# Mutating a nanobody against nucleoside 2-deoxyribosyltransferase

Target, nucleoside 2-deoxyribosyltransferase: MERSMILYLSGPITGVDNYQEIFRTARGRLAAMGYKVINPAEMIGVLHEGASYEDFLDIDLALLAKADVLVQLPDWEGSRGANRELGFALGTDKIVVSLDSLLGGGDDHGPAGDL

Starting nanobody (VHH): QVQLVESGGGLVQAGGSLRLSCAASGSSFRISLMGWYRQAPGKQRELVAVIDSRGTIEYADSVEGRSTISSDNAKNTVYLQLSSLKPEDTAVYYCNALIRPDRGSPIAEAYWGQGTQVTVSS

A model of the two together, with the target as the first chain:
Amino acid sequence: MERSMILYLSGPITGVDNYQEIFRTARGRLAAMGYKVINPAEMIGVLHEGASYEDFLDIDLALLAKADVLVQLPDWEGSRGANRELGFALGTDKIVVSLDSLLGGGDDHGPAGDL
Amino acid sequence: QVQLVESGGGLVQAGGSLRLSCAASGSSFRISLMGWYRQAPGKQRELVAVIDSRGTIEYADSVEGRSTISSDNAKNTVYLQLSSLKPEDTAVYYCNALIRPDRGSPIAEAYWGQGTQVTVSS
């Protein structure tokens, strides 16, 4: 039985007012292409108000462990959480790719200008 | 410097079949994932099928049961057999590969072919 390929979204949350929208939009684009996507931003409300950064990271790493591909959202470079997820993904031999590269970069490589 | 070379598109009658192929060429690279996407006029590009280096496969719901993806890893080539073709399958089919260098960055980059037209007449 063939196994489904699972993507995980990695990107900045702390200090980003519209992060839920950014993650939701990325998930929507990938899902429209037929991918199965874990959106960790949906987990923010699962833990109690006193939860630590490390508590959220632990949950996110458990979700990432179930994925095959880490997808880097824009501006991930300055995010502590995204960089820790990158380290985990590389250490566990997951595919790492940027969202822009995966979606065709938004450049002039020809397919219909789906901006 | 990696190039993707596509072949196998064309015009076919409804109910017919086509086999698409895509070969990655270049030096000092590893392929993490290869596959096919398609784009019909006025529509978003959509996944058709992908296969990774471990043999994990994903098909779009719209082609499941009517398509088979396979790879020849020695040739860095992926094949897509489309059967029971419908007019709705008419689109430009793009080869895609997520490729990283043998050395340097561990991050994959996406490479896209120029596309091959598949036209299914009724």

In the starting model, nanobody CDR3 lay along the target strand containing Ile95, Val96 and Val97, while CDR2 met the target's N-terminal loop. Framework side chains touched target Met33 and Tyr35.

All structures and changes in binding described here were predicted, not measured. Numbering is sequential along each chain rather than by an antibody scheme, and residues belong to the nanobody unless assigned to the target. Each variant was made from, and compared with, the best design so far, called the reference.

## T56A and A108P

The calculation disfavored T56A with A108P. The pose shifted, and Ala56 added target Met5 to its contact with target Arg3. Ala108 had formed a backbone hydrogen bond with target Val96, which Pro108 only grazed. Proline lacks an amide hydrogen, a plausible reason for the lost bond.

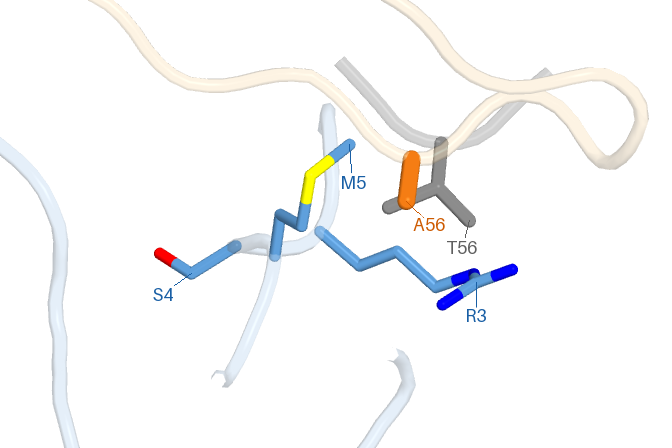
T56A near target Arg3, Ser4 and Met5, with the old side chain gray, the new one orange and target residues blue. Each close-up shows one of several predicted models, with close polar atoms joined by dashes; the text follows the consensus of the predictions, so the two can differ.

## S32T, R54L and I107T

S32T, R54L and I107T together were strongly disfavored. Ser32 had touched target Ile95 and Ile107 target Val96, while Arg54 had no steady partner. The variant could not be placed reliably, leaving the cause unclear.

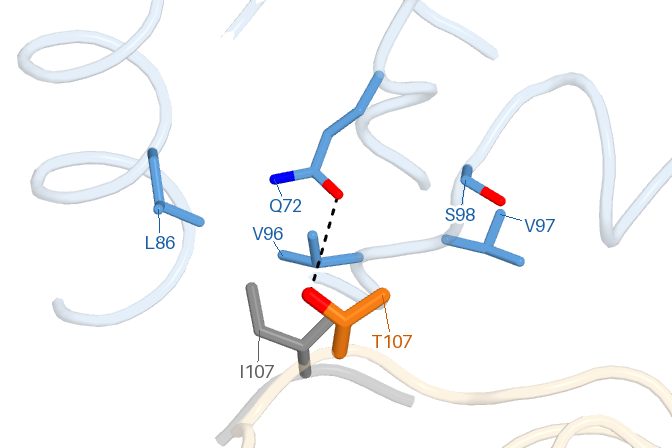
I107T near target Gln72, Val96 and Val97.

## T56Q, L98R and E109D

The calculation also went heavily against T56Q, L98R and E109D, and no dependable pose emerged. Leu98 had rested against target Val97 and Leu102. A charge in that nonpolar patch may have been costly, although the mutations were not separated.

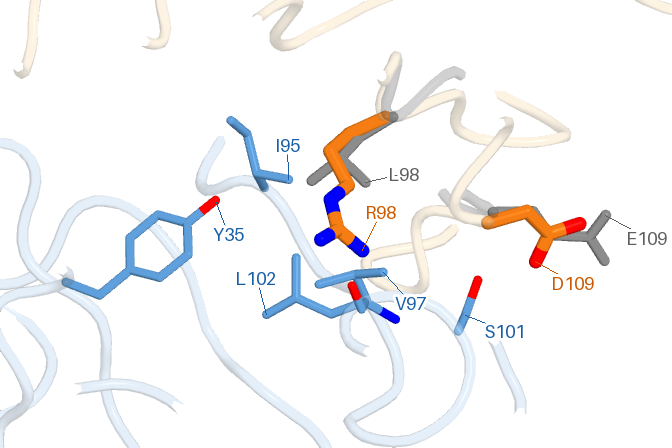
L98R and E109D, laid onto the reference pose, near target Val97, Ser101 and Leu102.

## I57L, Y59W and P106Q

Combining I57L, Y59W and P106Q made essentially no difference. In a shifted pose, Trp59 met target Met1 instead of Glu2, Leu57 remained peripheral, and Gln106 kept proline's contact with target Leu90.

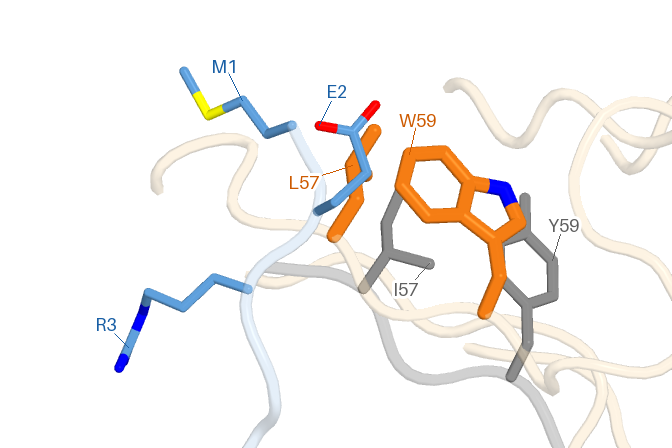
I57L and Y59W near target Met1, Glu2 and Arg3.

## D52S, T56A and E58N

D52S, T56A and E58N were favored by the calculation, and this variant became the reference. Position 58 gave up a salt bridge with target Lys36, and its hydrogen bond moved from the backbone of target Met5 to that of Gly34. Ala56 settled against target Met5, which Ser52 brushed.

As the pose shifted, Ile57 formed backbone hydrogen bonds with target Arg3 and Met5. Smaller, uncharged side chains may have let the two backbones approach.

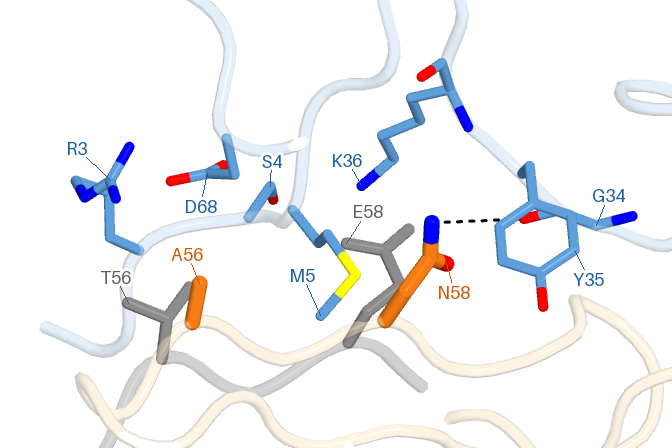
E58N and T56A near target Met5, Gly34 and Lys36.

## R54S, A56S and I107F

The variant with R54S, A56S and I107F was disfavored. Phe107 reached beyond target Val96 to Gln72, Trp76 and Leu86. However, Ser54 lost arginine's salt bridge with target Asp93, and Ser56 only skimmed target Met5. Those losses may have outweighed the ring's broader contact.

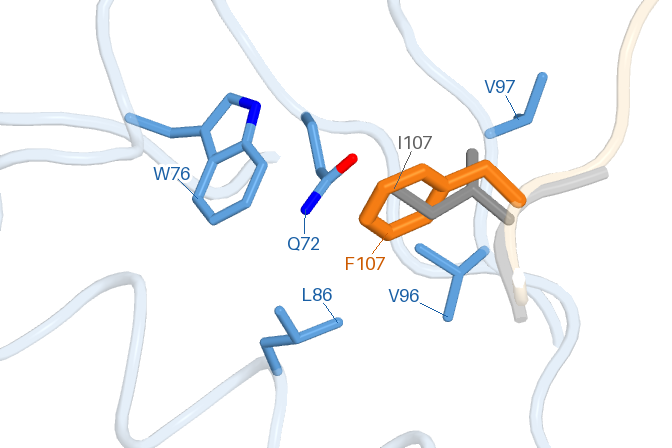
I107F among target Gln72, Trp76, Leu86 and Val96.

## R54Y, A108L and Y111F

R54Y, A108L and Y111F were disfavored by a wide margin and yielded no trustworthy pose. The original residues had engaged target Asp93, Val96 and His109, respectively. Tyrosine could not supply the salt bridge, and leucine may have crowded the backbone pairing at 108.

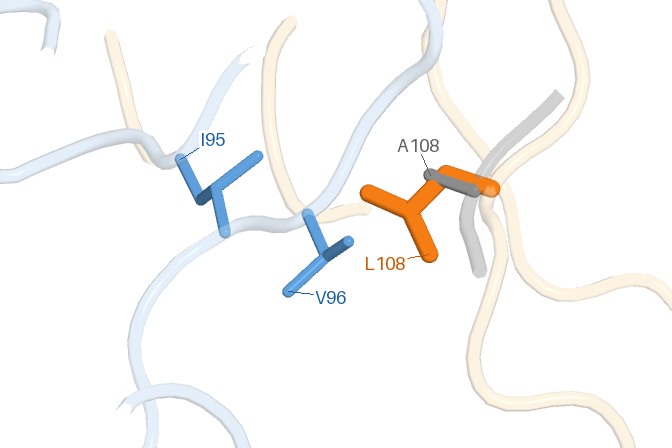
A108L beside target Ile95 and Val96.

## L33I, P106I and I107T

The calculation favored L33I, P106I and I107T, which were carried forward. Ile33 bridged target Met5 and Ile95, where leucine had touched only Met5. Ile106 extended the contact with target Leu90 to Leu86. Thr107 exchanged target Val96 for Val97 and hydrogen-bonded to target Gln72.

Threonine offers both a methyl and a hydroxyl group, which probably suited this mixed surface. I107T had also appeared in a strongly disfavored variant, so its accompanying mutations evidently mattered.

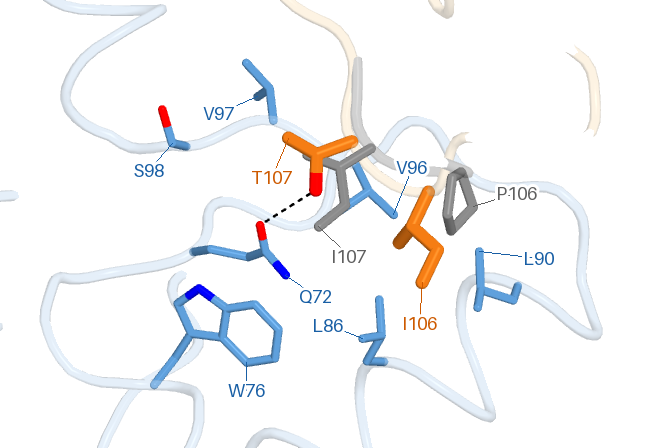
P106I and I107T near target Gln72, Leu86, Leu90 and Val97.

## S52N and G55Q

S52N with G55Q was neither favored nor disfavored. Asn52 sat more firmly against target Met5 and Ile95, while position 55 stayed marginal. Losses elsewhere, including the hydrogen bond from Arg45 to target Ala112, perhaps offset the gain.

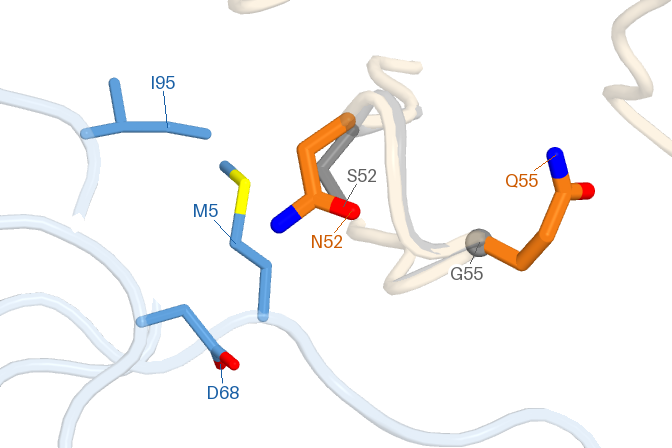
S52N and G55Q, with target Met5, Asp68 and Ile95.

## S32L and A56L

The pair S32L and A56L was disfavored. Leu32 kept serine's contact with target Ile95, and Leu56 additionally reached target Asp68. The backbone bond between Ile57 and target Met5 disappeared, suggesting that added bulk disturbed the pairing.

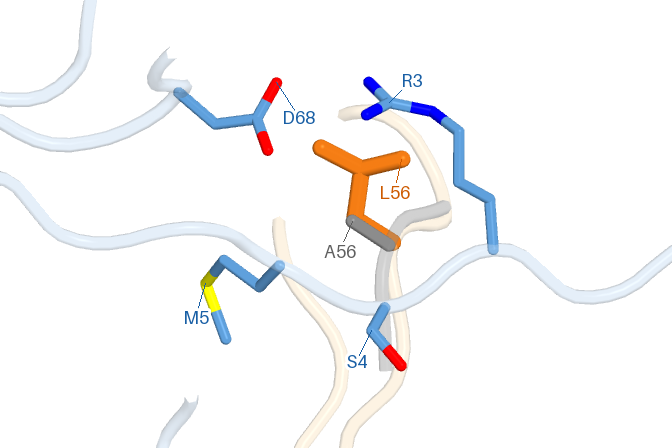
A56L near target Arg3, Met5 and Asp68.

## N58L, I106L and A110P

N58L, I106L and A110P left the prediction about level. Leu58 lay against target Gly34 and Tyr35 but lost the hydrogen bond that Asn58 now made to target Met5. Leu106 made only light contacts, and Pro110 traded a backbone bond with target His109 for contact with target Ser101. New contacts, such as Arg54 with target Ile95, may have compensated.

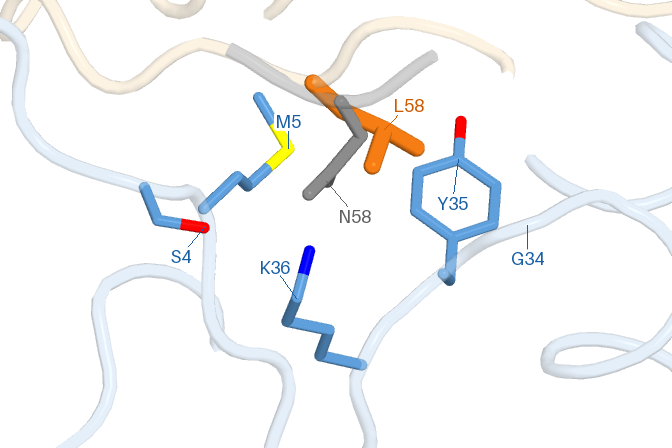
N58L near target Met5, Gly34 and Tyr35.

## S52R, R100G and Y111I

S52R, R100G and Y111I were heavily disfavored by the calculation. Arg52 gained a salt bridge with target Asp68, but the pose shifted and Tyr37 lost its hydrogen bond to target Tyr35. Ile111 lost tyrosine's contact with target His109, and position 100 had no steady partner before or after. A new ion pair was thus no guarantee of improvement.

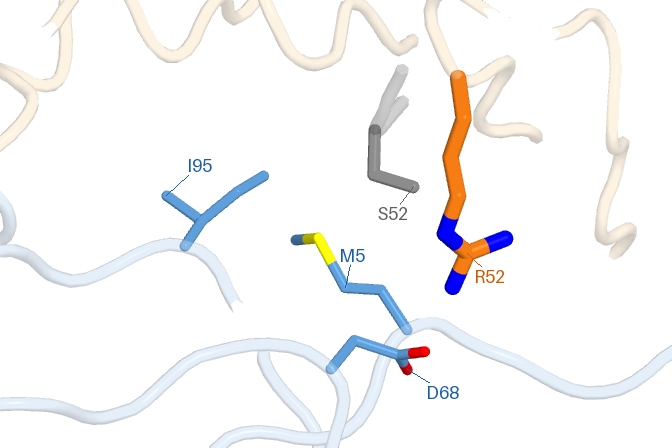
S52R near target Met5, Asp68 and Ile95.

## S52P and T107I

The calculation strongly disfavored S52P with T107I. Pro52 lost serine's light contact with target Met5 and Ile95. Ile107 returned to target Val96 and, lacking a hydroxyl, could not hydrogen-bond to target Gln72. Either change could have contributed.

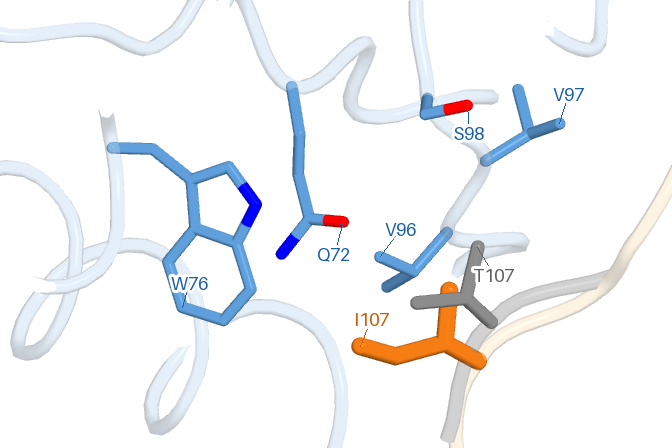
T107I near target Gln72, Val96 and Val97.

## I57T and A110S

I57T with A110S was favored and became the new reference. Both positions kept their backbone bonds, 57 with target Arg3 and Met5 and 110 with target His109. Tyr59 gained contact with target Glu2, and Ile106 with target Val96. The mutated residues' own contacts did not explain the gain, which may have been indirect.

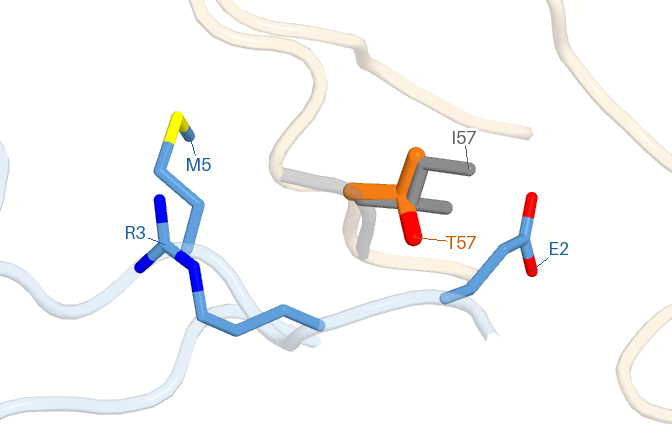
I57T beside target Glu2, Arg3 and Met5.

## S32R, N58M and Y111T

S32R, N58M and Y111T were disfavored, although Arg32 added a salt bridge with target Asp93. Met58 reached target Lys36 but lost the hydrogen bond to target Met5, and Thr111 no longer touched target His109. Since leucine at 58 had been tolerated in another combination, losing that bond was unlikely to be the whole explanation.

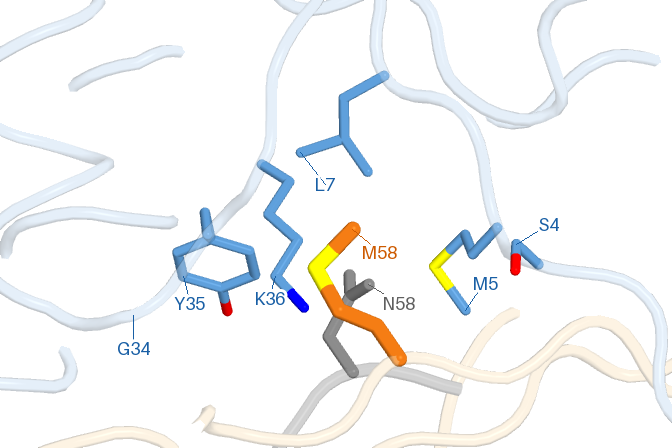
N58M near target Met5, Tyr35 and Lys36.

## A56L, T57F and E109G

The calculation came out sharply against A56L, T57F and E109G. Leu56 again reached target Asp68, and Phe57 preserved the backbone pairing. However, Gly109 lost glutamate's hydrogen bond to target His109, Tyr59 let go of target Glu2, and Tyr37 lost its bond to target Tyr35. The losses spanned several parts of the interface.

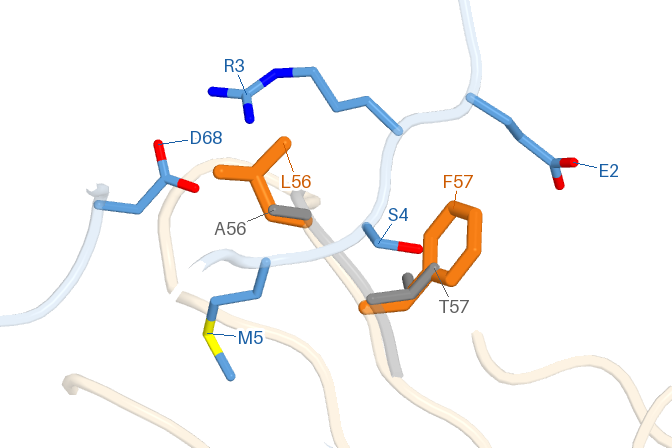
T57F and A56L near target Glu2, Arg3, Met5 and Asp68.

## I33L, N58G and T107Q

Together, I33L, N58G and T107Q were strongly disfavored. Leu33 lost target Ile95, and Gly58 kept only a faint contact with target Met5. Gln107 still hydrogen-bonded to target Gln72 but left target Val97. That hydrogen bond apparently could not make up for thinner packing.

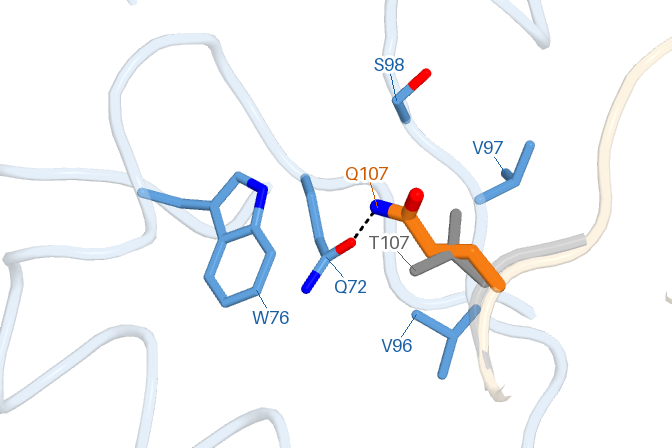
T107Q near target Gln72, Val96 and Val97.

## S52W, G55K and T107V

S52W, G55K and T107V were greatly disfavored by the calculation. Trp52 spread from target Met5 to Val69 and Ile95, while Lys55 only brushed the target's N-terminus. The bonds from Arg54 to target Asp93 and Thr57 to target Met5 were lost, perhaps through crowding. Valine, shaped like threonine but without its hydroxyl, lost the bond to target Gln72.

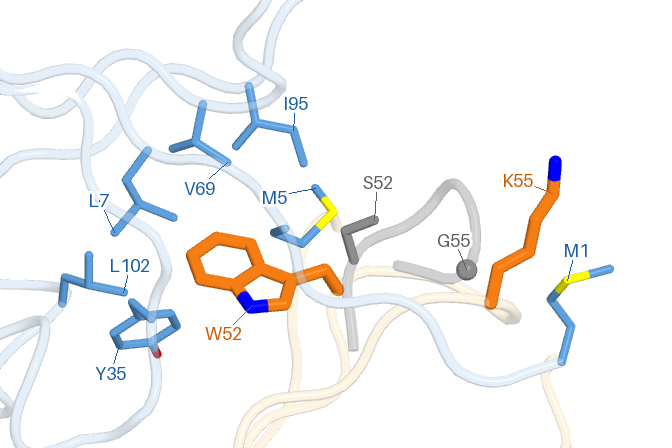
S52W and G55K near target Met1, Met5, Val69 and Ile95.

## The final design

The best design was the I57T and A110S variant, which also carried L33I, D52S, T56A, E58N, P106I and I107T. The calculation strongly favored it over the start, and its interface was modelled with confidence.

Final nanobody: QVQLVESGGGLVQAGGSLRLSCAASGSSFRISIMGWYRQAPGKQRELVAVISSRGATNYADSVEGRSTISSDNAKNTVYLQLSSLKPEDTAVYYCNALIRPDRGSITAESYWGQGTQVTVSS

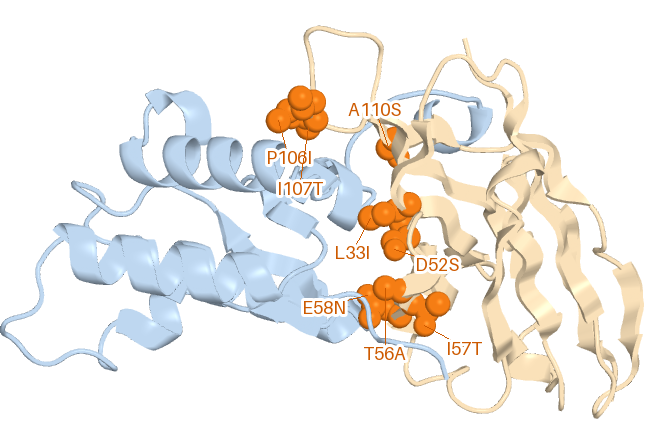
The final complex, with the target pale blue, the nanobody pale orange and the mutated side chains as orange spheres.

## What the predictions favor against this target

The modelled interface rested on backbone pairing: Thr57 with target Arg3 and Met5, Ala108 with target Val96, and Ser110 and Trp112 with target His109. Beside these bonds, the predictions favored compact residues: serine at 52, alanine at 56 and 108, and asparagine at 58.

Nonpolar target patches were matched by Ile33 against Met5 and Ile95, Leu98 against Val97, and Ile106 against Leu86, Leu90 and Val96. Framework Tyr37 and Leu47 covered target Met33 and Tyr35. The preferred polar partners were Thr107 for target Gln72, Arg54 for target Asp93 and Glu109 for target His109, which Tyr111 also touched.

Because every variant combined mutations, these preferences remain inferences. The predictions argued against large residues or proline at 52, leucine at 56, proline or leucine at 108, arginine at 98, and replacing Arg54, Thr107 or Tyr111. Extra bulk or a new salt bridge was generally not favored when existing contacts were lost alongside it.